User: The target is the Co2+/Mg2+ efflux protein ApaG from Lewinellaceae.

Target sequence: MVRQTTQEVTVSADSIFQPQYSDPEKELYVHAYRIRIANDGAHPVQLLSRSWEVIDATGARRLVEGEGVVGQQPVILPGQFHEYTSWVQFETPIGAMQGTYLMKRQSASPRQGGELFQVEVPRFLHVATEVLN

Starting minibinder: MAKEIKKVTLTVDNENGEPVEKEYTVYGPNIRLFKGPKFFMLNLMVLKGPSLEPESLWMPEEDAEAAKALLSELFGIEIEEEEPV

Co-folded model of the target and the binder:
């Protein structure tokens, strides 16, 4: 599990190898990952988009960007959190992900617009349990 | 697309990849299905006490087709298969 705070938003990430959906003989390694996004600030924040760098053990890197996370752009109230699960696949038994979320912090005054900012997701590893021997 | 609460029983994979039947109190219509290489992930909102919470359910293709058909009929919606990240 990794954790990082950016501008009063704390992101936690972890990964669980899914042997039942993997096939090492075909170089298919599937991991479920869980993200928790906690709002430690005083104003609501909304997740707008994500940007992922996915890095496998061959050194191959790919960028994945899109609106929301698993089809949602959650508004997270002060002291609350949003959790979601997704997956990633690699051709190698070890890989990594890292990235950012684009967030909007709502103003206390309805006459003031919201503030856009990026929240960092620290690099976290995806390790197939079979390689831990 | 009406926002409704329905109790449904779905066949889902447990943590060992074994199919089990579980009942959910589903809040529609925000139901999304994502295709993986050897599985599907069904995302839906469920009512747990006073809280409305997202749930991610994993299943093979046969069970995903069954869940899609059931939930589409119950909520009067079309559930599209999406490719994630």
């Amino acid at each position: 599990m990794v954790r990082q705070t950016t501008q009063e938003v704390t992101v936690s990430a972890d990964s669980i190898f899914q042997p039942q959906y993997s096939d090492p003989e075909k170089e298919l390694y599937v991991h479920a990952y869980r993200i928790r996004i906690a709002n430690d600030g005083a104003h609501p924040v909304q997740l707008l988009s994500r940007s992922w760098e996915v890095i496998d053990a061959t050194g191959a890197r790919r960028l994945v960007e899109g609106e929301g996370v698993v089809g949602q752009q959650p508004v997270i109230l002060p002291g609350q959190f949003h959790e979601y699960t997704s997956w990633v696949q690699f051709e190698t038994p070890i890989g990594a992900m890292q990235g950012t979320y684009l967030m909007k912090r709502q103003s206390a005054s309805p006459r003031q617009g919201g503030e856009l900012f990026q929240v960092e997701v620290p690099r976290f590893l995806h390790v197939a349990t079979e390689v831990l021997n | 697309m009406a926002k409704e609460i329905k109790k449904v029983t779905l066949t889902v994979d447990n943590e060992n990849g074994e199919p089990v039947e579980k009942e959910y109190t589903v809040y529609g219509p925000n139901i999304r299905l994502f295709k993986g290489p050897k599985f599907f992930m069904l995302n839906l909102m469920v009512l747990k006490g006073p809280s409305l919470e997202p749930e991610s359910l994993w299943m093979p293709e046969e069970d995903a087709e069954a869940a899609k058909a059931l939930l589409s009929e119950l909520f009067g919606i079309e559930i599209e298969e999406e490719e994630p990240v």

Reply: All structures and binding effects here are model predictions, not experimental findings.

User: What does R32Q/P37E do to the binder?

Reply: The pair is computed to be unfavorable. In the starting design, our baseline, strand residue R32 hydrogen-bonds to the backbone of target G71, and loop residue P37 rests against target L28 and Q89. The variant cannot be placed reliably, and neither change can be blamed alone.

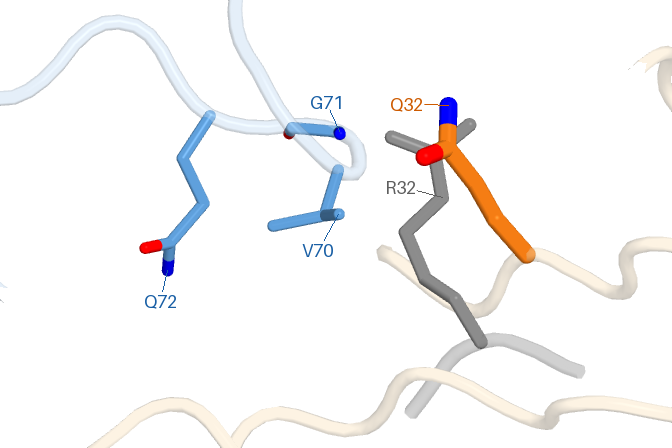
R32Q is shown near target V70, G71 and Q72, with the old side chain gray, the new one orange and target residues blue. Here and below, any dashes link polar atoms that lie close in one sampled model; some don't hold up in repeat predictions, and the text doesn't count them.

User: And D13Y/S56H?

Reply: That is less likely to bind, by the model. D13 hydrogen-bonds to target Y21, while S56 grazes target T85. Both strand positions get larger rings, which might crowd the interface, but no dependable pose emerges to show it.

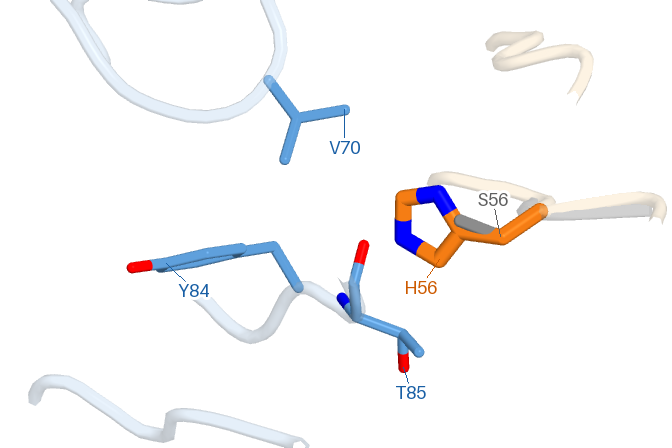
S56H is shown with target V70, Y84 and T85.

User: What about N43A?

Reply: It is computed to be favorable and becomes the baseline. Either side chain only brushes target V70. Elsewhere, binder S56 gains a hydrogen bond to the backbone of target T85 and binder V85 meets target V88, though R32 loses its hydrogen bond. A smaller residue may let this strand settle closer.

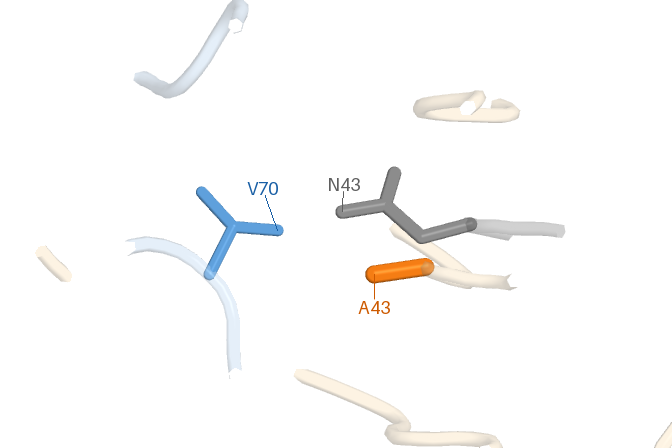
N43A is shown beside target V70.

User: How does D13M fare?

Reply: Binding becomes less likely, by the model. Methionine cannot keep aspartate's hydrogen bond to target Y21 and hardly reaches the ring, while binder V85 loses target V64 and V88. A polar partner seems to suit the tyrosine's hydroxyl better.

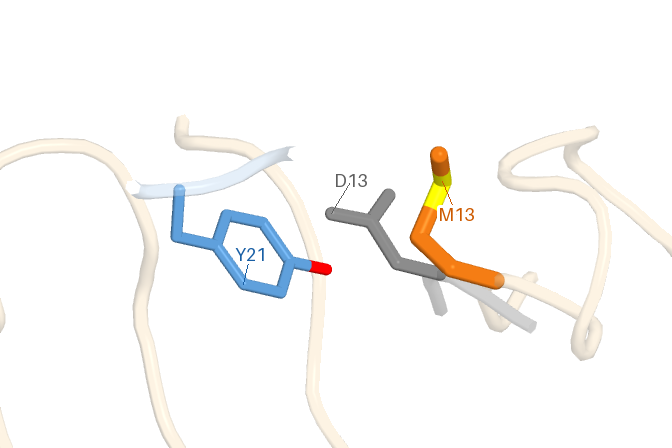
D13M is shown beside target Y21.

User: And N30D?

Reply: The computed effect is about neutral, so N30 stays. This loop residue trades a hydrogen bond to the backbone of target G71 for one to target Q72, perhaps an even exchange. Binder V85 also loses target V88.

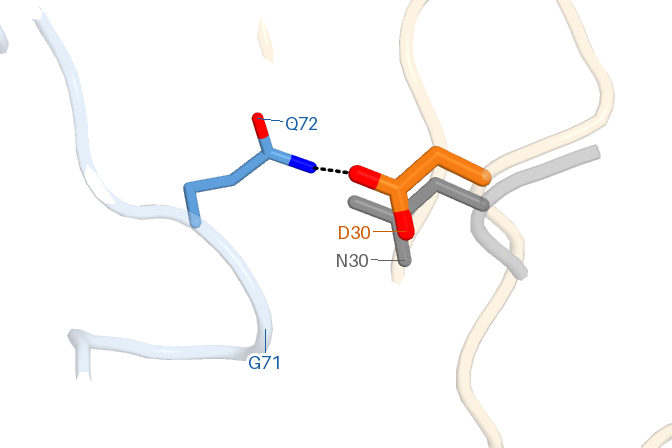
N30D is shown with target G71 and Q72.

User: What happens with D13N/F39H/S56F?

Reply: Together they are computed to be strongly unfavorable, leaving no trustworthy pose. They alter D13's pairing with target Y21, put a more polar ring against target Y21, V30 and W87, and remove the hydroxyl that bonds to target T85. This step cannot separate those effects.

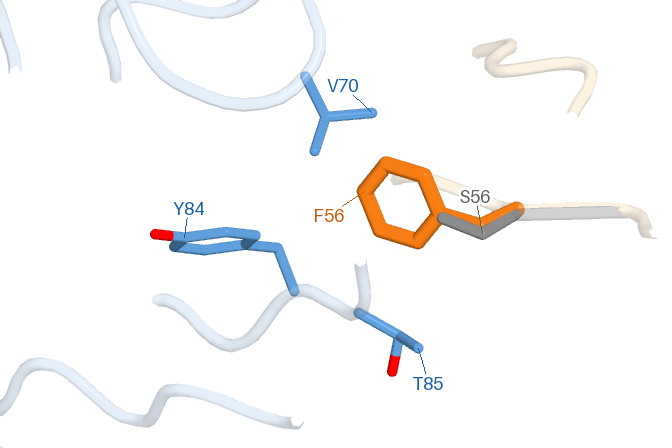
S56F, overlaid on the earlier design's pose, is shown with target V70, Y84 and T85.

User: What about F39L alone?

Reply: By the model, it is far less likely to bind. F39 reaches from a loop onto target Y21, V30 and W87, and with leucine the binder finds no reliable placement. Since leucine is also hydrophobic, the patch probably needs the broad, flat ring.

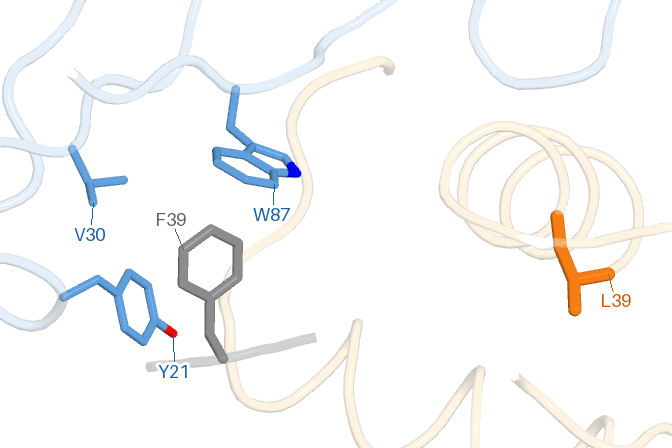
F39L, overlaid on the earlier design's pose, is shown with target Y21, V30 and W87.

User: And A43L?

Reply: This change is computed to be unfavorable. Leucine presses against target V70, which alanine only skims, but binder V85 loses target V88. As alanine also beats asparagine, small size appears to matter more than added contact.

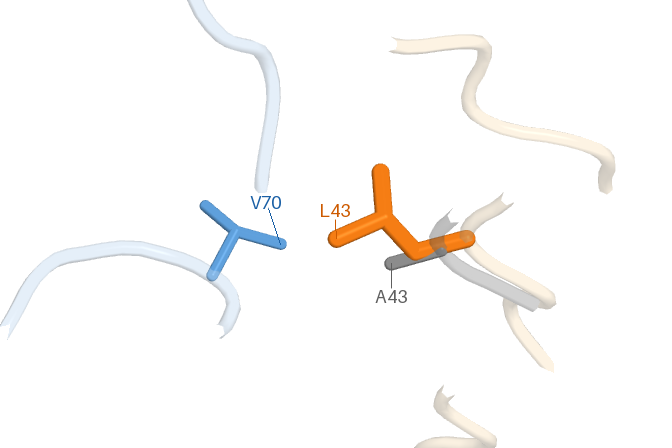
A43L is shown beside target V70.

User: What does K38R/W58F do?

Reply: It makes binding more likely, by the model, and is carried forward. Like lysine, R38 hydrogen-bonds to the backbone of target S22 and lies against target L28. The smaller strand residue F58 keeps target Y21 and W87 and exchanges target A32 for T85, while binder V85 loses target V64 and V88. The ring may fit better, but either change could be responsible.

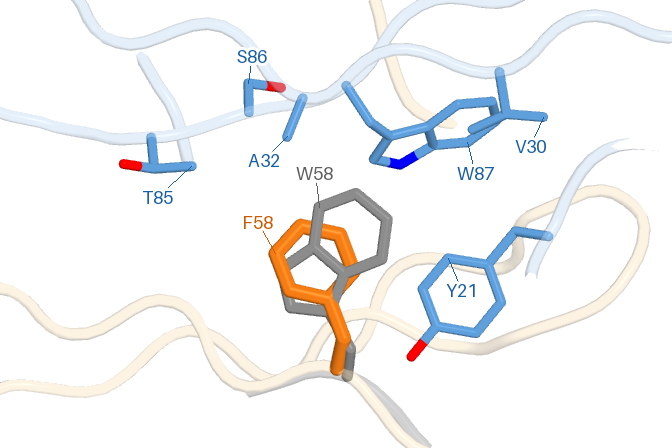
W58F is shown with target Y21, V30, A32, T85, S86 and W87.

User: How about G17A/P37R/P84A?

Reply: The computed effect is strongly unfavorable, and the pose becomes uncertain. In the baseline, G17 grazes target Q20, P37 sits against target L28, W87 and Q89, and P84 also meets W87. Replacing a glycine and two prolines could disturb the backbone as well as these contacts.

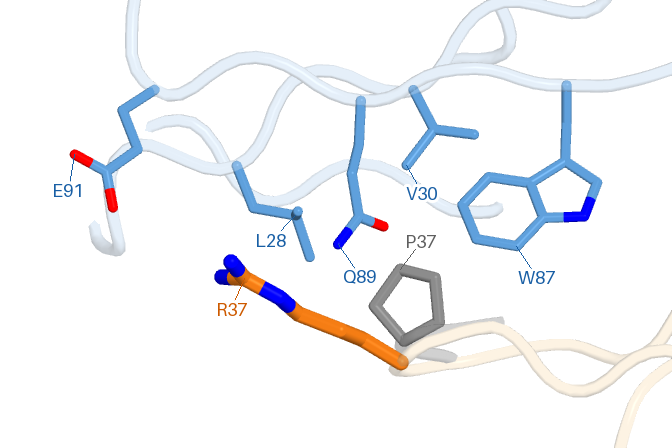
P37R is shown with target L28, V30, W87, Q89 and E91.

User: And F34D/F39D/A43L?

Reply: That variant is much less likely to bind, by the model, and has no credible pose. Carboxylates replace F34, against target V70, and F39, against target Y21, V30 and W87. Burying charge on such nonpolar surfaces is probably costly, and A43L is already unfavorable alone.

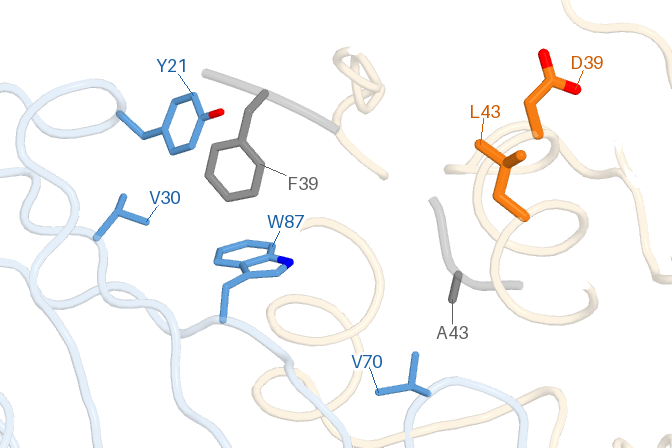
F39D and A43L, overlaid on the earlier design's pose, are shown with target Y21, V30, V70 and W87.

User: What about N30S/F39L?

Reply: These are computed to be highly unfavorable, with no reliable placement. Baseline N30 hydrogen-bonds to target Q72 and the backbone of G71, which serine might not reach. But losing F39's ring does comparable harm alone, so little can be learned about serine.

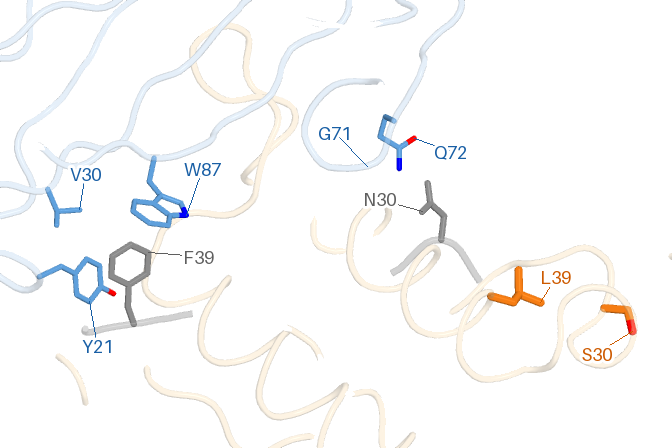
F39L and N30S, overlaid on the earlier design's pose, are shown with target Y21, V30, G71, Q72 and W87.

User: How does K22R/Y27L/P84G fare?

Reply: The combination is computed to be favorable and becomes the baseline. Strand positions 22 and 27 make no lasting target contact before or after. G84 largely gives up proline's contact with target W87, and binder V85 moves against that ring. A more flexible tail may help, though no change is tested alone.

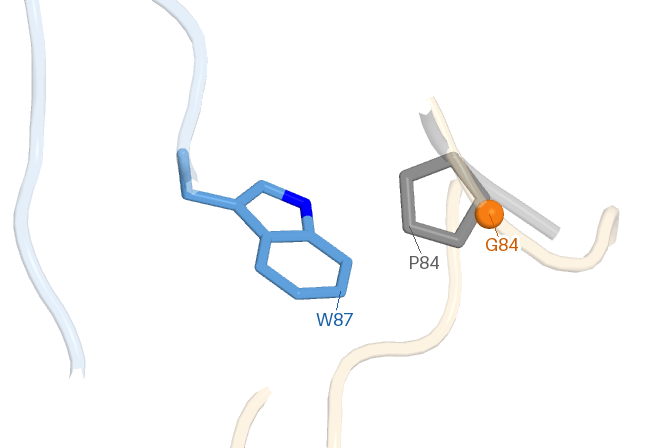
P84G is shown beside target W87.

User: And N14D/F40Y/K48E?

Reply: The binder is about as likely to bind as before, by the model, so the baseline stands. None of these strand positions steadily touches the target in either version, which may explain why the added negative charge is tolerated.

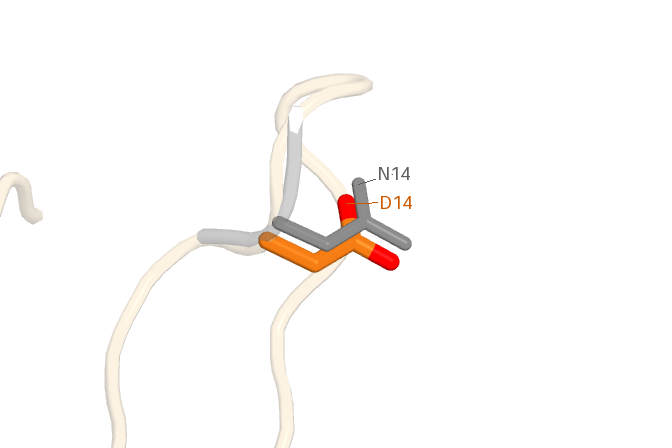
N14D is shown with no target residue close enough to draw.

User: What does R32D do?

Reply: It is computed to be very unfavorable. R32 lies against target G71, and with aspartate the pose is no longer dependable. Even without its original hydrogen bond, arginine seems to matter, perhaps through its reach or its positive charge.

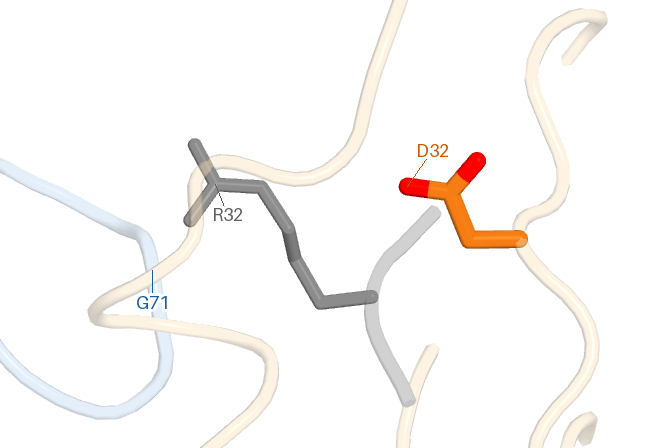
R32D, overlaid on the earlier design's pose, is shown with target G71.

User: What about T25D/R32H/R38L?

Reply: Binding is far less likely, by the model, and the placement is unclear. T25 has no steady target contact, but R32 covers target G71, and R38 touches target L28 and hydrogen-bonds to the backbone of S22. Leucine's side chain cannot donate that bond. Losing either arginine could contribute.

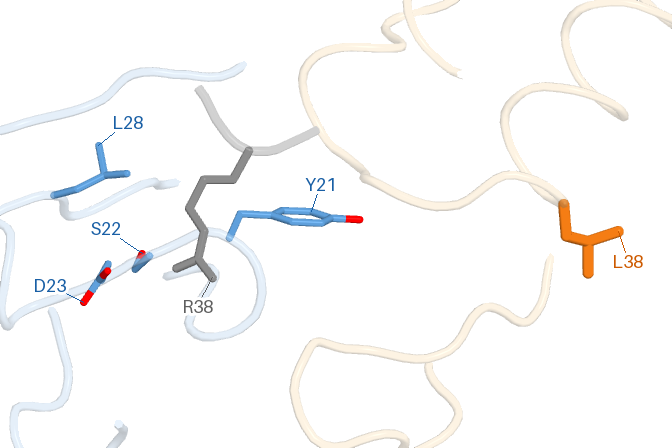
R38L, overlaid on the earlier design's pose, is shown with target Y21, S22, D23 and L28.

User: And P54R?

Reply: This change is computed to be favorable and joins the baseline. Proline on this strand leans on target H82, whereas arginine hydrogen-bonds to the backbone of target V70 and lies along Q72. A long hydrogen-bond donor seems well suited to this target loop.

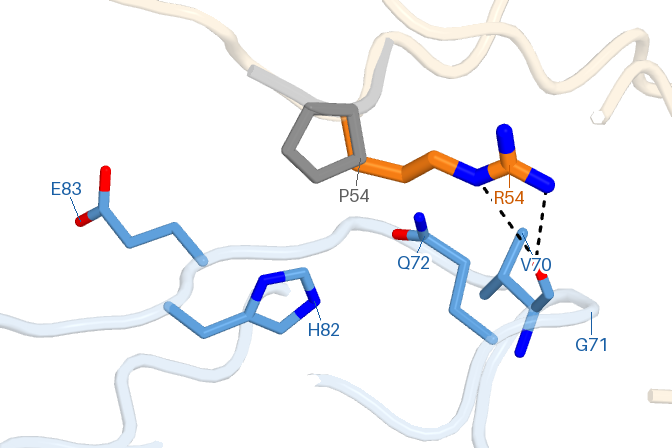
P54R is shown with target V70, G71, Q72, H82 and E83.

User: What does S56F do by itself?

Reply: The binder becomes far less likely to bind, by the model, so S56 stays. Phenylalanine contacts target V70, Y84 and T85 but forfeits serine's hydrogen bond to the T85 backbone. Binder N30 and R32 also lose their contacts with target G71, suggesting that the ring wedges the surfaces apart.

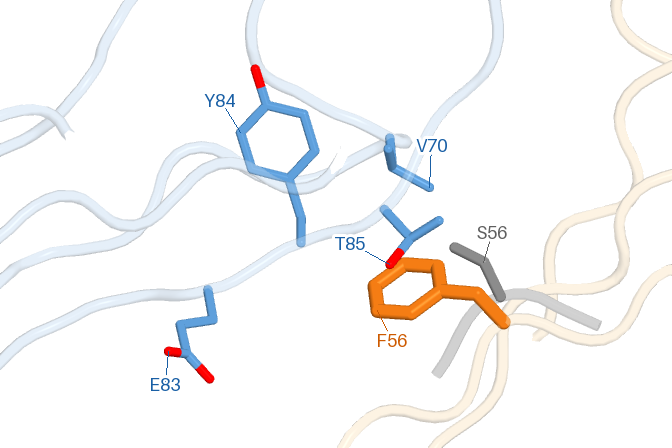
S56F is shown with target V70, E83, Y84 and T85.

User: Which design is best overall, and what does this target want?

Reply: The best carries N43A, K38R/W58F, K22R/Y27L/P84G and P54R. It has a confidently predicted interface and is far more likely to bind than the start, by the model.

Final sequence: MAKEIKKVTLTVDNENGEPVEREYTVLGPNIRLFKGPRFFMLALMVLKGPSLERESLFMPEEDAEAAKALLSELFGIEIEEEEGV

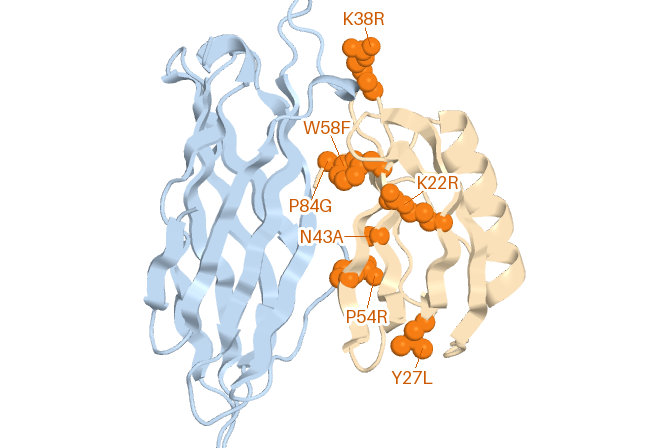
The final complex is shown with the target pale blue, the binder pale orange and side chains that differ from the start as orange spheres.

The predictions favor a hydrophobic center around target Y21, V30 and W87, covered by aromatic binder residues F39 and F58, with P37, M41 and V85 also against W87. Binder F34 and M41 cover target V70. The evidence is clearest for F39, where even leucine falls far short.

Around that center, they favor polar partners: binder D13 for target Y21, N30 for the backbone of target G71, and S56 for the backbone of target T85. Long, positive side chains suit the edges, with binder R32 against target G71, R54 bonding to the backbone of target V70, and R38 bonding to the backbone of target S22 and forming a salt bridge with D23.

They favor keeping binder positions 43 and 56 small, since bulk there adds contacts yet lowers predicted binding. The other things to avoid are losing the ring at 39, placing aspartate at 32, and giving up the hydrogen bond at 13.